The surface that the binder covers is mostly helical, a patch of leucines, valines and a tyrosine interspersed with acidic and basic side chains. It belongs to an RNA polymerase sigma-70 region 4 domain-containing protein from Cyanobacteriota, and the sequence shown may be only one domain of it. The binder is a nanobody of 126 residues.

Target sequence: MLPDEVVAVECLKGDLRALLEQLPELQGQVMRMRYGIEDGEPMSLTAIGRHLGISRDRVRNLERDGLANLRRRREAVQAYVAS

Starting nanobody: EVQLVESGGGLVQPGGSLRLSCAASGRAISSYVSAWYRQAPGKGRELVAGIGWLGSTSYADSVKGRFTISRDNAKNTLYLQMNSLRPEDTAVYYCAATDLEGLLSLLAGRSATIYWGQGTLVTVSS

In silico complex, binder last:
């Protein structure tokens, strides 16, 4: 791990887990596997599909929807804190 | 995009204290994962302290108990309080920030946009 990535990994993973817990379960699972959030290496769309028993296209859509939801939830936290 | 401007560096004697500031503009600093880094002459850049969106903090072992990272959202400013300074703390100190997309890119092993300040020099010498 490069020195300039250490802060991001420590702070991001904790905060990111909190946000991911708010997503629909399958979206959260795909996001955690895609980005290696819990443990282990980031997984490819194909590997996630094999693991979950769903198509690569379905995984891609779940990731897209999960990213959109994650952005909205982070923005909602920011707006709440700023008020 | 966010712009970051550090201030507060200078010459200080061993055992002294300084507070560094990183004024953010363009975007709210609270929307970023933020950190202080430092780079001594001829050495690599190293993490000093970090703070997440929800306020969790982490510190390099070499500065634990002496340095405190904090964020004032109303002033849009990141701080580093440095106490009990030692000659080995001499470095250029940088604030850095990245957003959600940047950090997800780093986790996926890809490059990310990281916003850096210009740096502020801290010299600890008698």
């Amino acid at each position: 791990m490069l020195p300039d990535e250490v802060v991001a990994v420590e702070c991001l993973k904790g905060d990111l887990r909190a946000l991911l817990e708010q997503l629909p379960e399958l979206q959260g699972q795909v996001m955690r596997m895609r980005y290696g959030i819990e443990d282990g290496e980031p997984m490819s769309l194909t590997a996630i599909g094999r693991h979950l028993g769903i198509s690569r296209d379905r995984v891609r859509n779940l990731e897209r929807d999960g990213l959109a939801n994650l952005r909205r939830r982070r923005e909602a936290v920011q707006a709440y804190v700023a008020s | 995009e966010v712009q970051l401007v550090e201030s507060g560096g200078g010459l200080v004697q061993p055992g002294g204290s300084l507070r560094l500031s990183c004024a953010a503009s363009g975007r709210a600093i609270s929307s970023y994962v933020s950190a202080w880094y430092r780079q001594a002459p001829g050495k690599g850049r190293e993490l000093v302290a970090g703070i997440g969106w929800l306020g969790s903090t982490s510190y390099a072992d070499s500065v634990k108990g002496r340095f405190t990272i904090s964020r004032d959202n109303a002033k849009n400013t990141l701080y580093l309080q440095m106490n009990s300074l030692r000659p080995e703390d001499t470095a250029v100190y940088y604030c850095a920030a990245t957003d959600l997309e940047g950090l997800l890119s780093l986790l996926a092993g890809r490059s990310a946009t990281i916003y850096w300040g210009q740096g502020t020099l801290v010299t600890v010498s008698s």

Residues are numbered sequentially along each chain, without an antibody scheme. All structures and binding outcomes here are computed predictions, not measurements. Each step makes one or more swaps in the baseline, the best design so far, and is judged against it.

The first step, S31W, replaces a CDR1 serine that rests against the target's Gln78. Under this swap, the interface is predicted to become neither clearly stronger nor weaker, and serine stays. The tryptophan reaches the target's Arg74 as well as Gln78, but the added contact brings no evident benefit in this design.

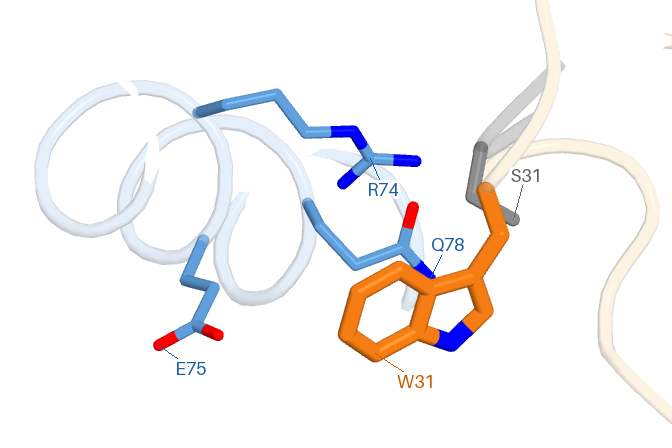
S31W, with the old side chain in gray, the new one in orange, and the target's Arg74, Glu75 and Gln78 in blue. In every panel, a dashed line is a polar contact in that particular model; the text follows the consensus of the predictions, so the two can differ.

L100F alters a CDR3 leucine that lies against the target's Leu70 and Arg71. Introduced into this binder, it is a predicted setback for binding and is dropped. The variant cannot be placed reliably on the target; perhaps a rigid ring fits poorly where the smaller leucine sits.

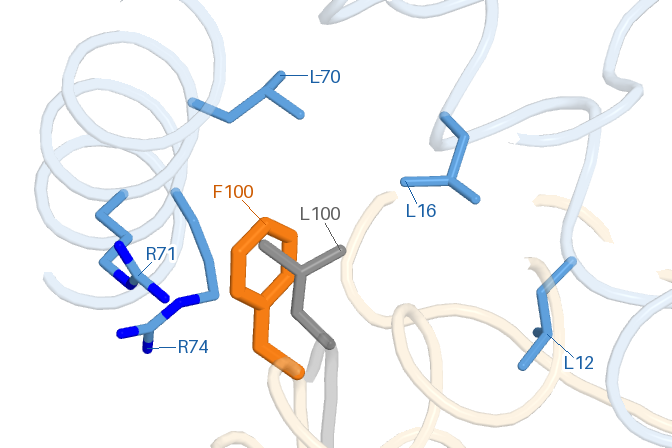
L100F among the target's Leu12, Leu16, Leu70, Arg71 and Arg74.

L104Y changes another CDR3 leucine, which touches the target's Tyr35. The variant's predicted affinity sinks below the baseline, so leucine is retained. No dependable bound arrangement emerges, but tyrosine's bulk and hydroxyl may be hard to accommodate in these largely nonpolar surroundings.

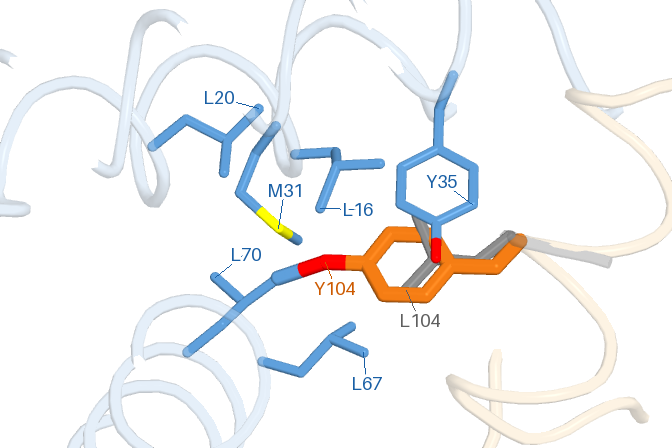
L104Y near the target's Leu16, Met31, Tyr35, Leu67 and Leu70.

S56Y+E101W replaces a CDR2 serine that grazes the target's Cys11 and Asp15, along with a CDR3 glutamate that forms a salt bridge with the target's Arg71. The computed affinity declines from the baseline, and neither swap is kept. The new contacts are uncertain. Loss of the charge pair is a plausible cause, although the tyrosine could also be responsible.

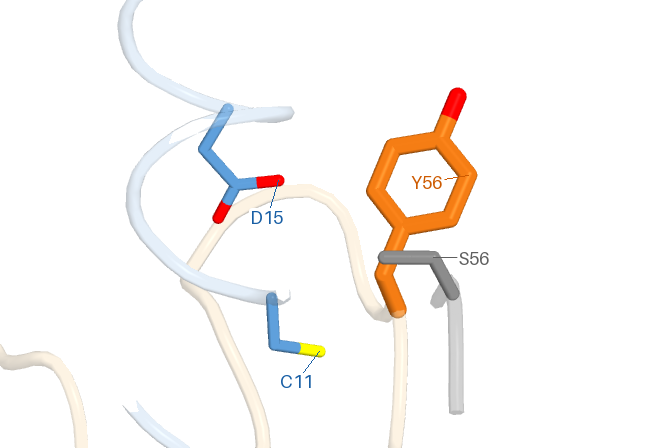
S56Y beside the target's Cys11 and Asp15.

L100Y returns to the binder leucine that meets the target's Leu70 and Arg71. Here predicted binding suffers, and the baseline stands. As with phenylalanine, the complex is poorly defined, which suggests that the difficulty lies in the aromatic ring more than in the hydroxyl.

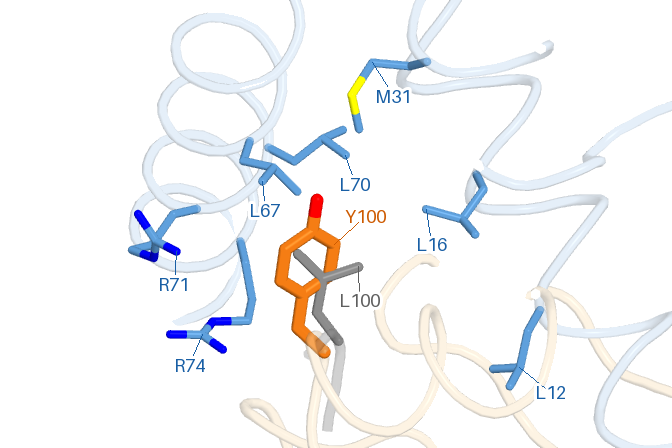
L100Y with the target's Leu12, Leu16, Leu70, Arg71 and Arg74.

A108L enlarges a CDR3 alanine in contact with the target's Tyr35. Under A108L, the interface is expected to become stronger, and the variant becomes the baseline. Leucine keeps that contact and extends to the target's Arg34 and Pro42, probably covering surface that a methyl group cannot reach. Elsewhere, the binder's Ser31 gains a hydrogen bond to the target's Gln78, and the binder's Asn73 meets the target's Val81.

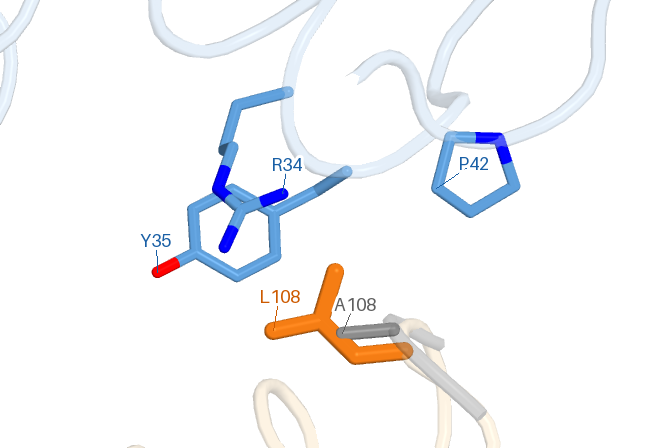
A108L beside the target's Arg34, Tyr35 and Pro42.

W53L+L108Q changes two loops. In CDR2, Trp53 lies against the target's Leu19 and Arg74 and makes a backbone hydrogen bond to its Asp15, while CDR3's Leu108 covers the target's Arg34, Tyr35 and Pro42. The pair is a setback for modelled binding and is discarded. The new Leu53 keeps only the backbone bond, and the binder's Leu100 loses contact with the target's Arg71. The new Gln108 still touches Tyr35 and Pro42 and hydrogen bonds to the backbone of Arg34. Losing the broad indole surface may explain the decline, but the swaps are not separated.

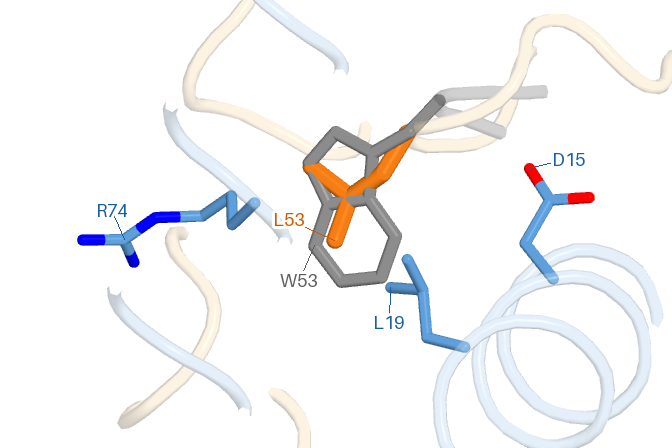
W53L with the target's Asp15, Leu19 and Arg74.

L54Q+S56L lies within CDR2, where Leu54 contacts the target's Asp15, Leu19 and Val77, and both its backbone and Ser56 hydrogen bond to that aspartate. The variant's computed affinity falls below the baseline, which is kept. The glutamine holds on to Asp15 but gives up Leu19 and Val77, while the new leucine trades serine's hydrogen bond for contact with the target's Gly14. Other contacts shift in both directions. Reduced hydrophobic burial at position 54 is a reasonable, though untested, explanation.

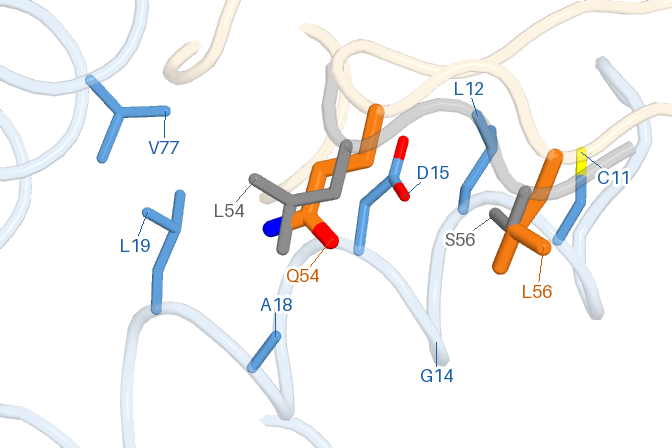
L54Q+S56L near the target's Gly14, Asp15, Leu19 and Val77.

S58L+L104Y replaces a CDR2 serine touching the target's Cys11, together with the CDR3 leucine beside the target's Tyr35. Predicted affinity shows a large decline, and both swaps are rejected. The variant has no trustworthy placement on the target. Since L104Y is unfavorable alone in an earlier baseline, it probably contributes, while the share due to S58L is unknown.

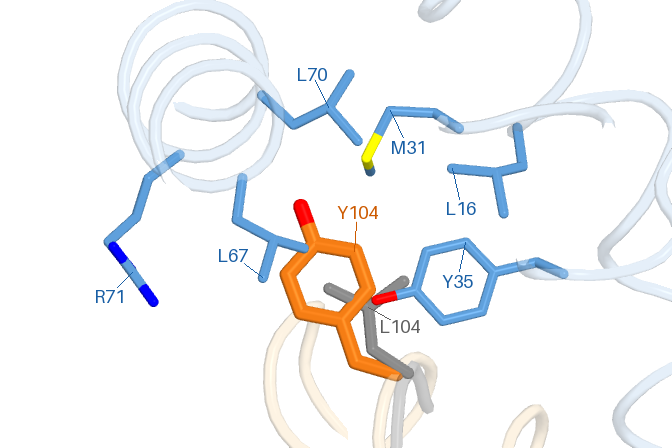
L104Y among the target's Leu16, Met31, Tyr35, Leu67, Leu70 and Arg71.

S31E+L103G exchanges the CDR1 serine that hydrogen bonds to the target's Gln78 and a CDR3 leucine that now has no consistent target contact. With these swaps, modelled binding improves, and both are carried forward. The glutamate rests against Gln78, the glycine only brushes the target's Leu12, and the binder's Trp53 gains contact with the target's Leu12, Asp15 and Leu16. Contacts with the target's Val9 and Cys11 are lost. Removing the leucine may let the tryptophan settle closer, and an acid may suit the target's nearby Arg74, but neither swap can be credited alone.

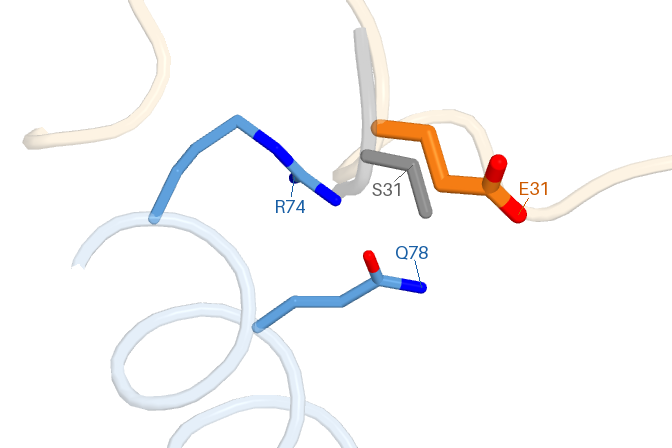
S31E beside the target's Arg74 and Gln78.

S56I+E101D replaces the CDR2 serine, now hydrogen bonded to the target's Asp15 and Cys11 backbone, and shortens the CDR3 acid paired with the target's Arg71. Under these swaps, the interface is predicted to strengthen, giving a new baseline. Aspartate preserves the salt bridge, and isoleucine lies over the target's Gly14. A glycine leaves a shallow hollow on a helix, and covering it may be worth more than hydrogen bonds that water could also supply.

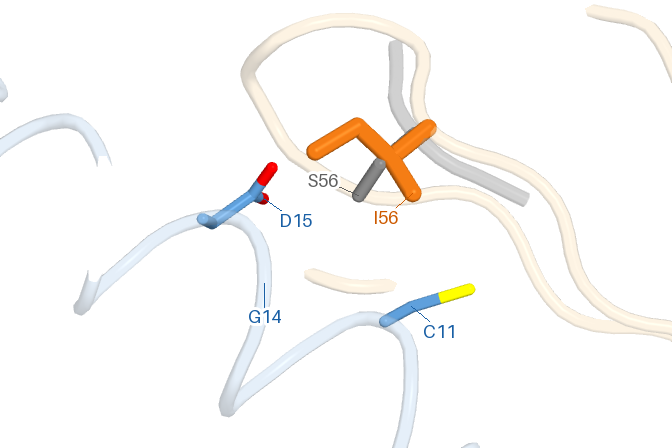
S56I with the target's Cys11, Gly14 and Asp15.

L100I substitutes an isomer for the CDR3 leucine that now touches the target's Leu70, Arg71 and Arg74. Introduced here, it is a severe setback for predicted binding, and leucine remains. Isoleucine retains Leu70 and Arg74 but loses Arg71, and the binder's Leu104 and Asn73 part from the target's Leu70 and Val81, respectively. Because size and hydrophobicity hardly change, shape is the likely cause: isoleucine branches closer to the backbone.

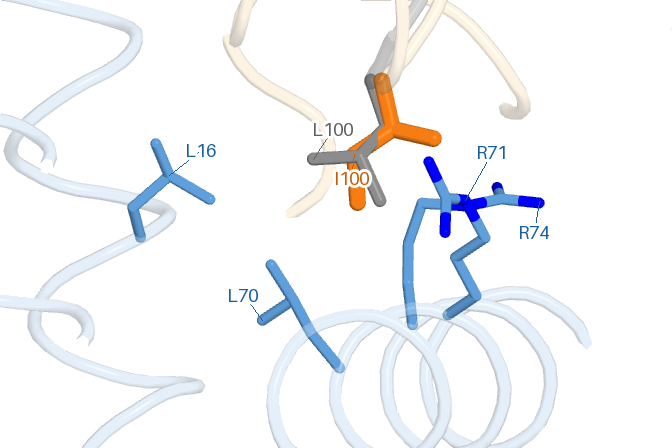
L100I near the target's Leu16, Leu70, Arg71 and Arg74.

E31W replaces the CDR1 glutamate resting on the target's Gln78. The variant's predicted affinity rises above the baseline, and it is adopted. Tryptophan spreads across the target's Arg74, Glu75 and Gln78, and both it and the neighboring Ser30 gain backbone hydrogen bonds to that arginine. The same residue makes little difference in the first step, so the intervening swaps may have positioned the loop to use it, although the comparison is now with glutamate instead of serine.

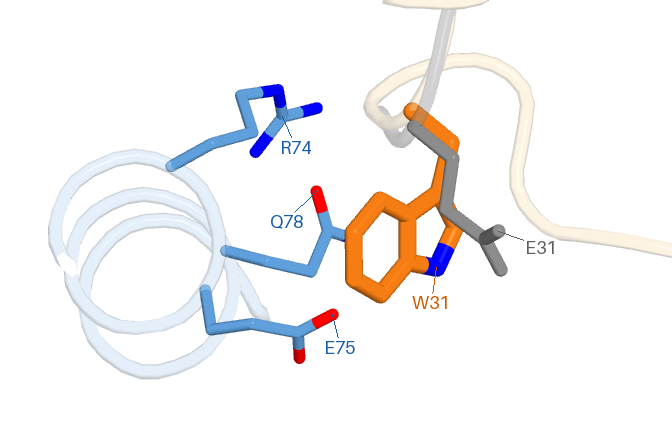
E31W beside the target's Arg74, Glu75 and Gln78.

L104N+L108R changes two CDR3 leucines, the first touching the target's Leu16 and Tyr35, the second its Arg34, Tyr35 and Pro42. Computed affinity drops far below the baseline, and the pair is set aside. No reliable complex is obtained. Polar side chains probably cover this hydrophobic patch poorly, and the new arginine may also be repelled by Arg34.

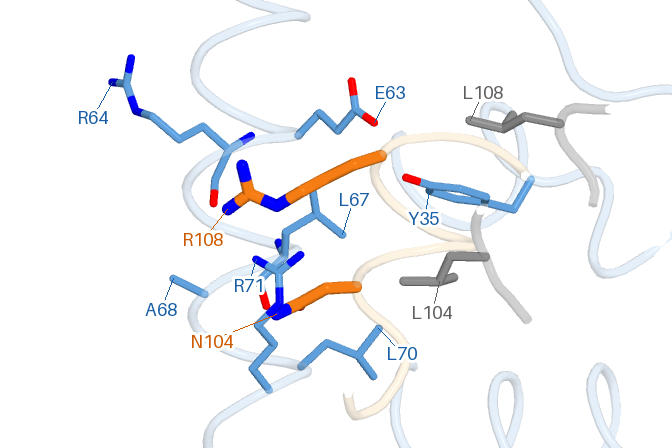
L104N+L108R laid onto the baseline's pose, with target residues including Tyr35, Glu63, Leu67, Leu70 and Arg71.

D101E+R110Y lengthens the CDR3 acid bridged to the target's Arg71 and replaces a CDR3 arginine close to the target's similarly charged Arg34. Predicted binding is essentially unaffected, so the baseline is unchanged. Glutamate maintains the salt bridge, tyrosine finds no lasting partner, and the binder's Ile114 gains contact with the target's Val7. Unless opposing effects cancel, either acid serves and the neighboring positive charges cost little.

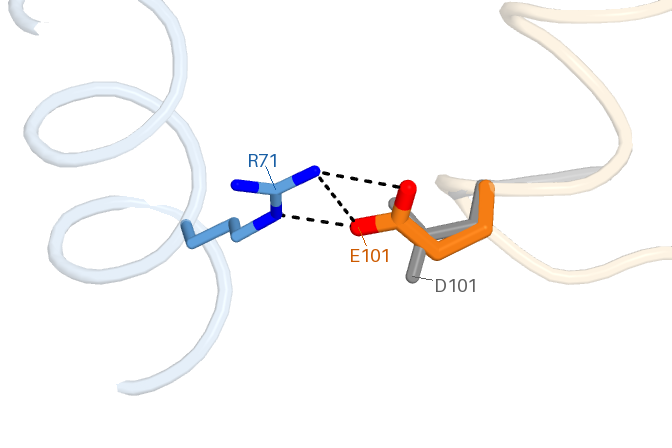
D101E with the target's Arg71.

I56S restores the original CDR2 serine in place of the isoleucine covering the target's Gly14. Under this swap, the interface is expected to weaken, and isoleucine is kept. Serine regains its hydrogen bond to the target's Asp15, and the binder's Leu54 reaches the target's Leu19. However, the Gly14 contact disappears, as does the backbone bond from the binder's Ser30 to the target's Arg74. This reversal isolates position 56 and suggests that isoleucine contributes to the earlier gain from S56I+E101D.

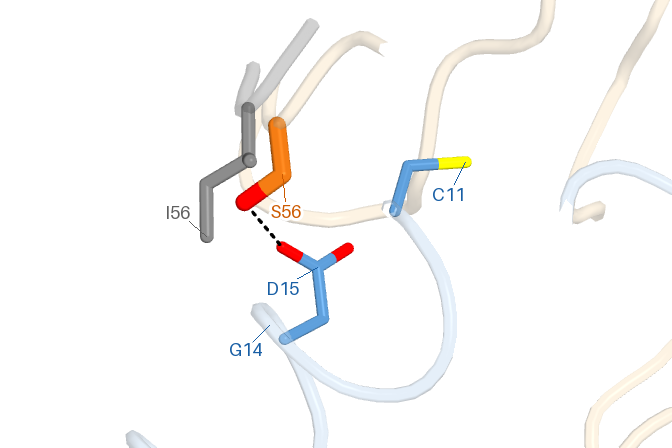
I56S beside the target's Cys11, Gly14 and Asp15.

The best design overall is the baseline established by E31W, which differs from the start by S31W+S56I+E101D+L103G+A108L. It is predicted to bind far better than the starting nanobody, and its interface is modelled with confidence.

Final nanobody: EVQLVESGGGLVQPGGSLRLSCAASGRAISWYVSAWYRQAPGKGRELVAGIGWLGITSYADSVKGRFTISRDNAKNTLYLQMNSLRPEDTAVYYCAATDLDGGLSLLLGRSATIYWGQGTLVTVSS

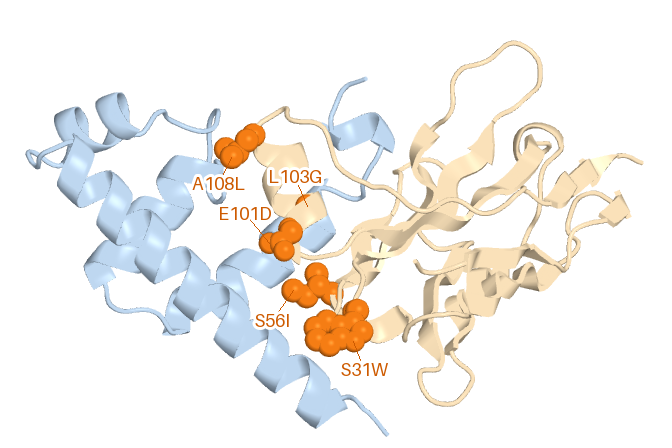
The final complex, with the target in pale blue, the binder in pale orange, and side chains that differ from the start as orange spheres.

The predictions favor a binder that covers this target with closely fitted hydrophobic side chains, supported by backbone hydrogen bonds and a salt bridge. In CDR3, they favor leucine at position 100 against the target's Leu70, Arg71 and Arg74, leucines at 104 and 108 around its Tyr35, and either acid at 101 facing its Arg71. Position 103 can do without a side chain. In CDR2, they favor isoleucine at 56 over the target's Gly14 and, on the evidence of paired swaps, retaining Trp53 and Leu54 around the target's Asp15. In CDR1, tryptophan at 31 suits the target's Arg74, Glu75 and Gln78 once the other swaps are present. The binder's framework residues Tyr37 and Leu47 also contact the target, near its N terminus, but their importance is untested.

The clearest things to avoid are aromatic rings or isoleucine at binder position 100 and tyrosine at 104. Polar replacements at 54, 104 and 108, a smaller residue at 53, leucine at 58 and loss of the acid at 101 also accompany weaker predicted binding, though each is seen only in combination. Added hydrophobic bulk appears useful where it reaches uncovered surface, whereas positions that already fit seem to need their shape preserved.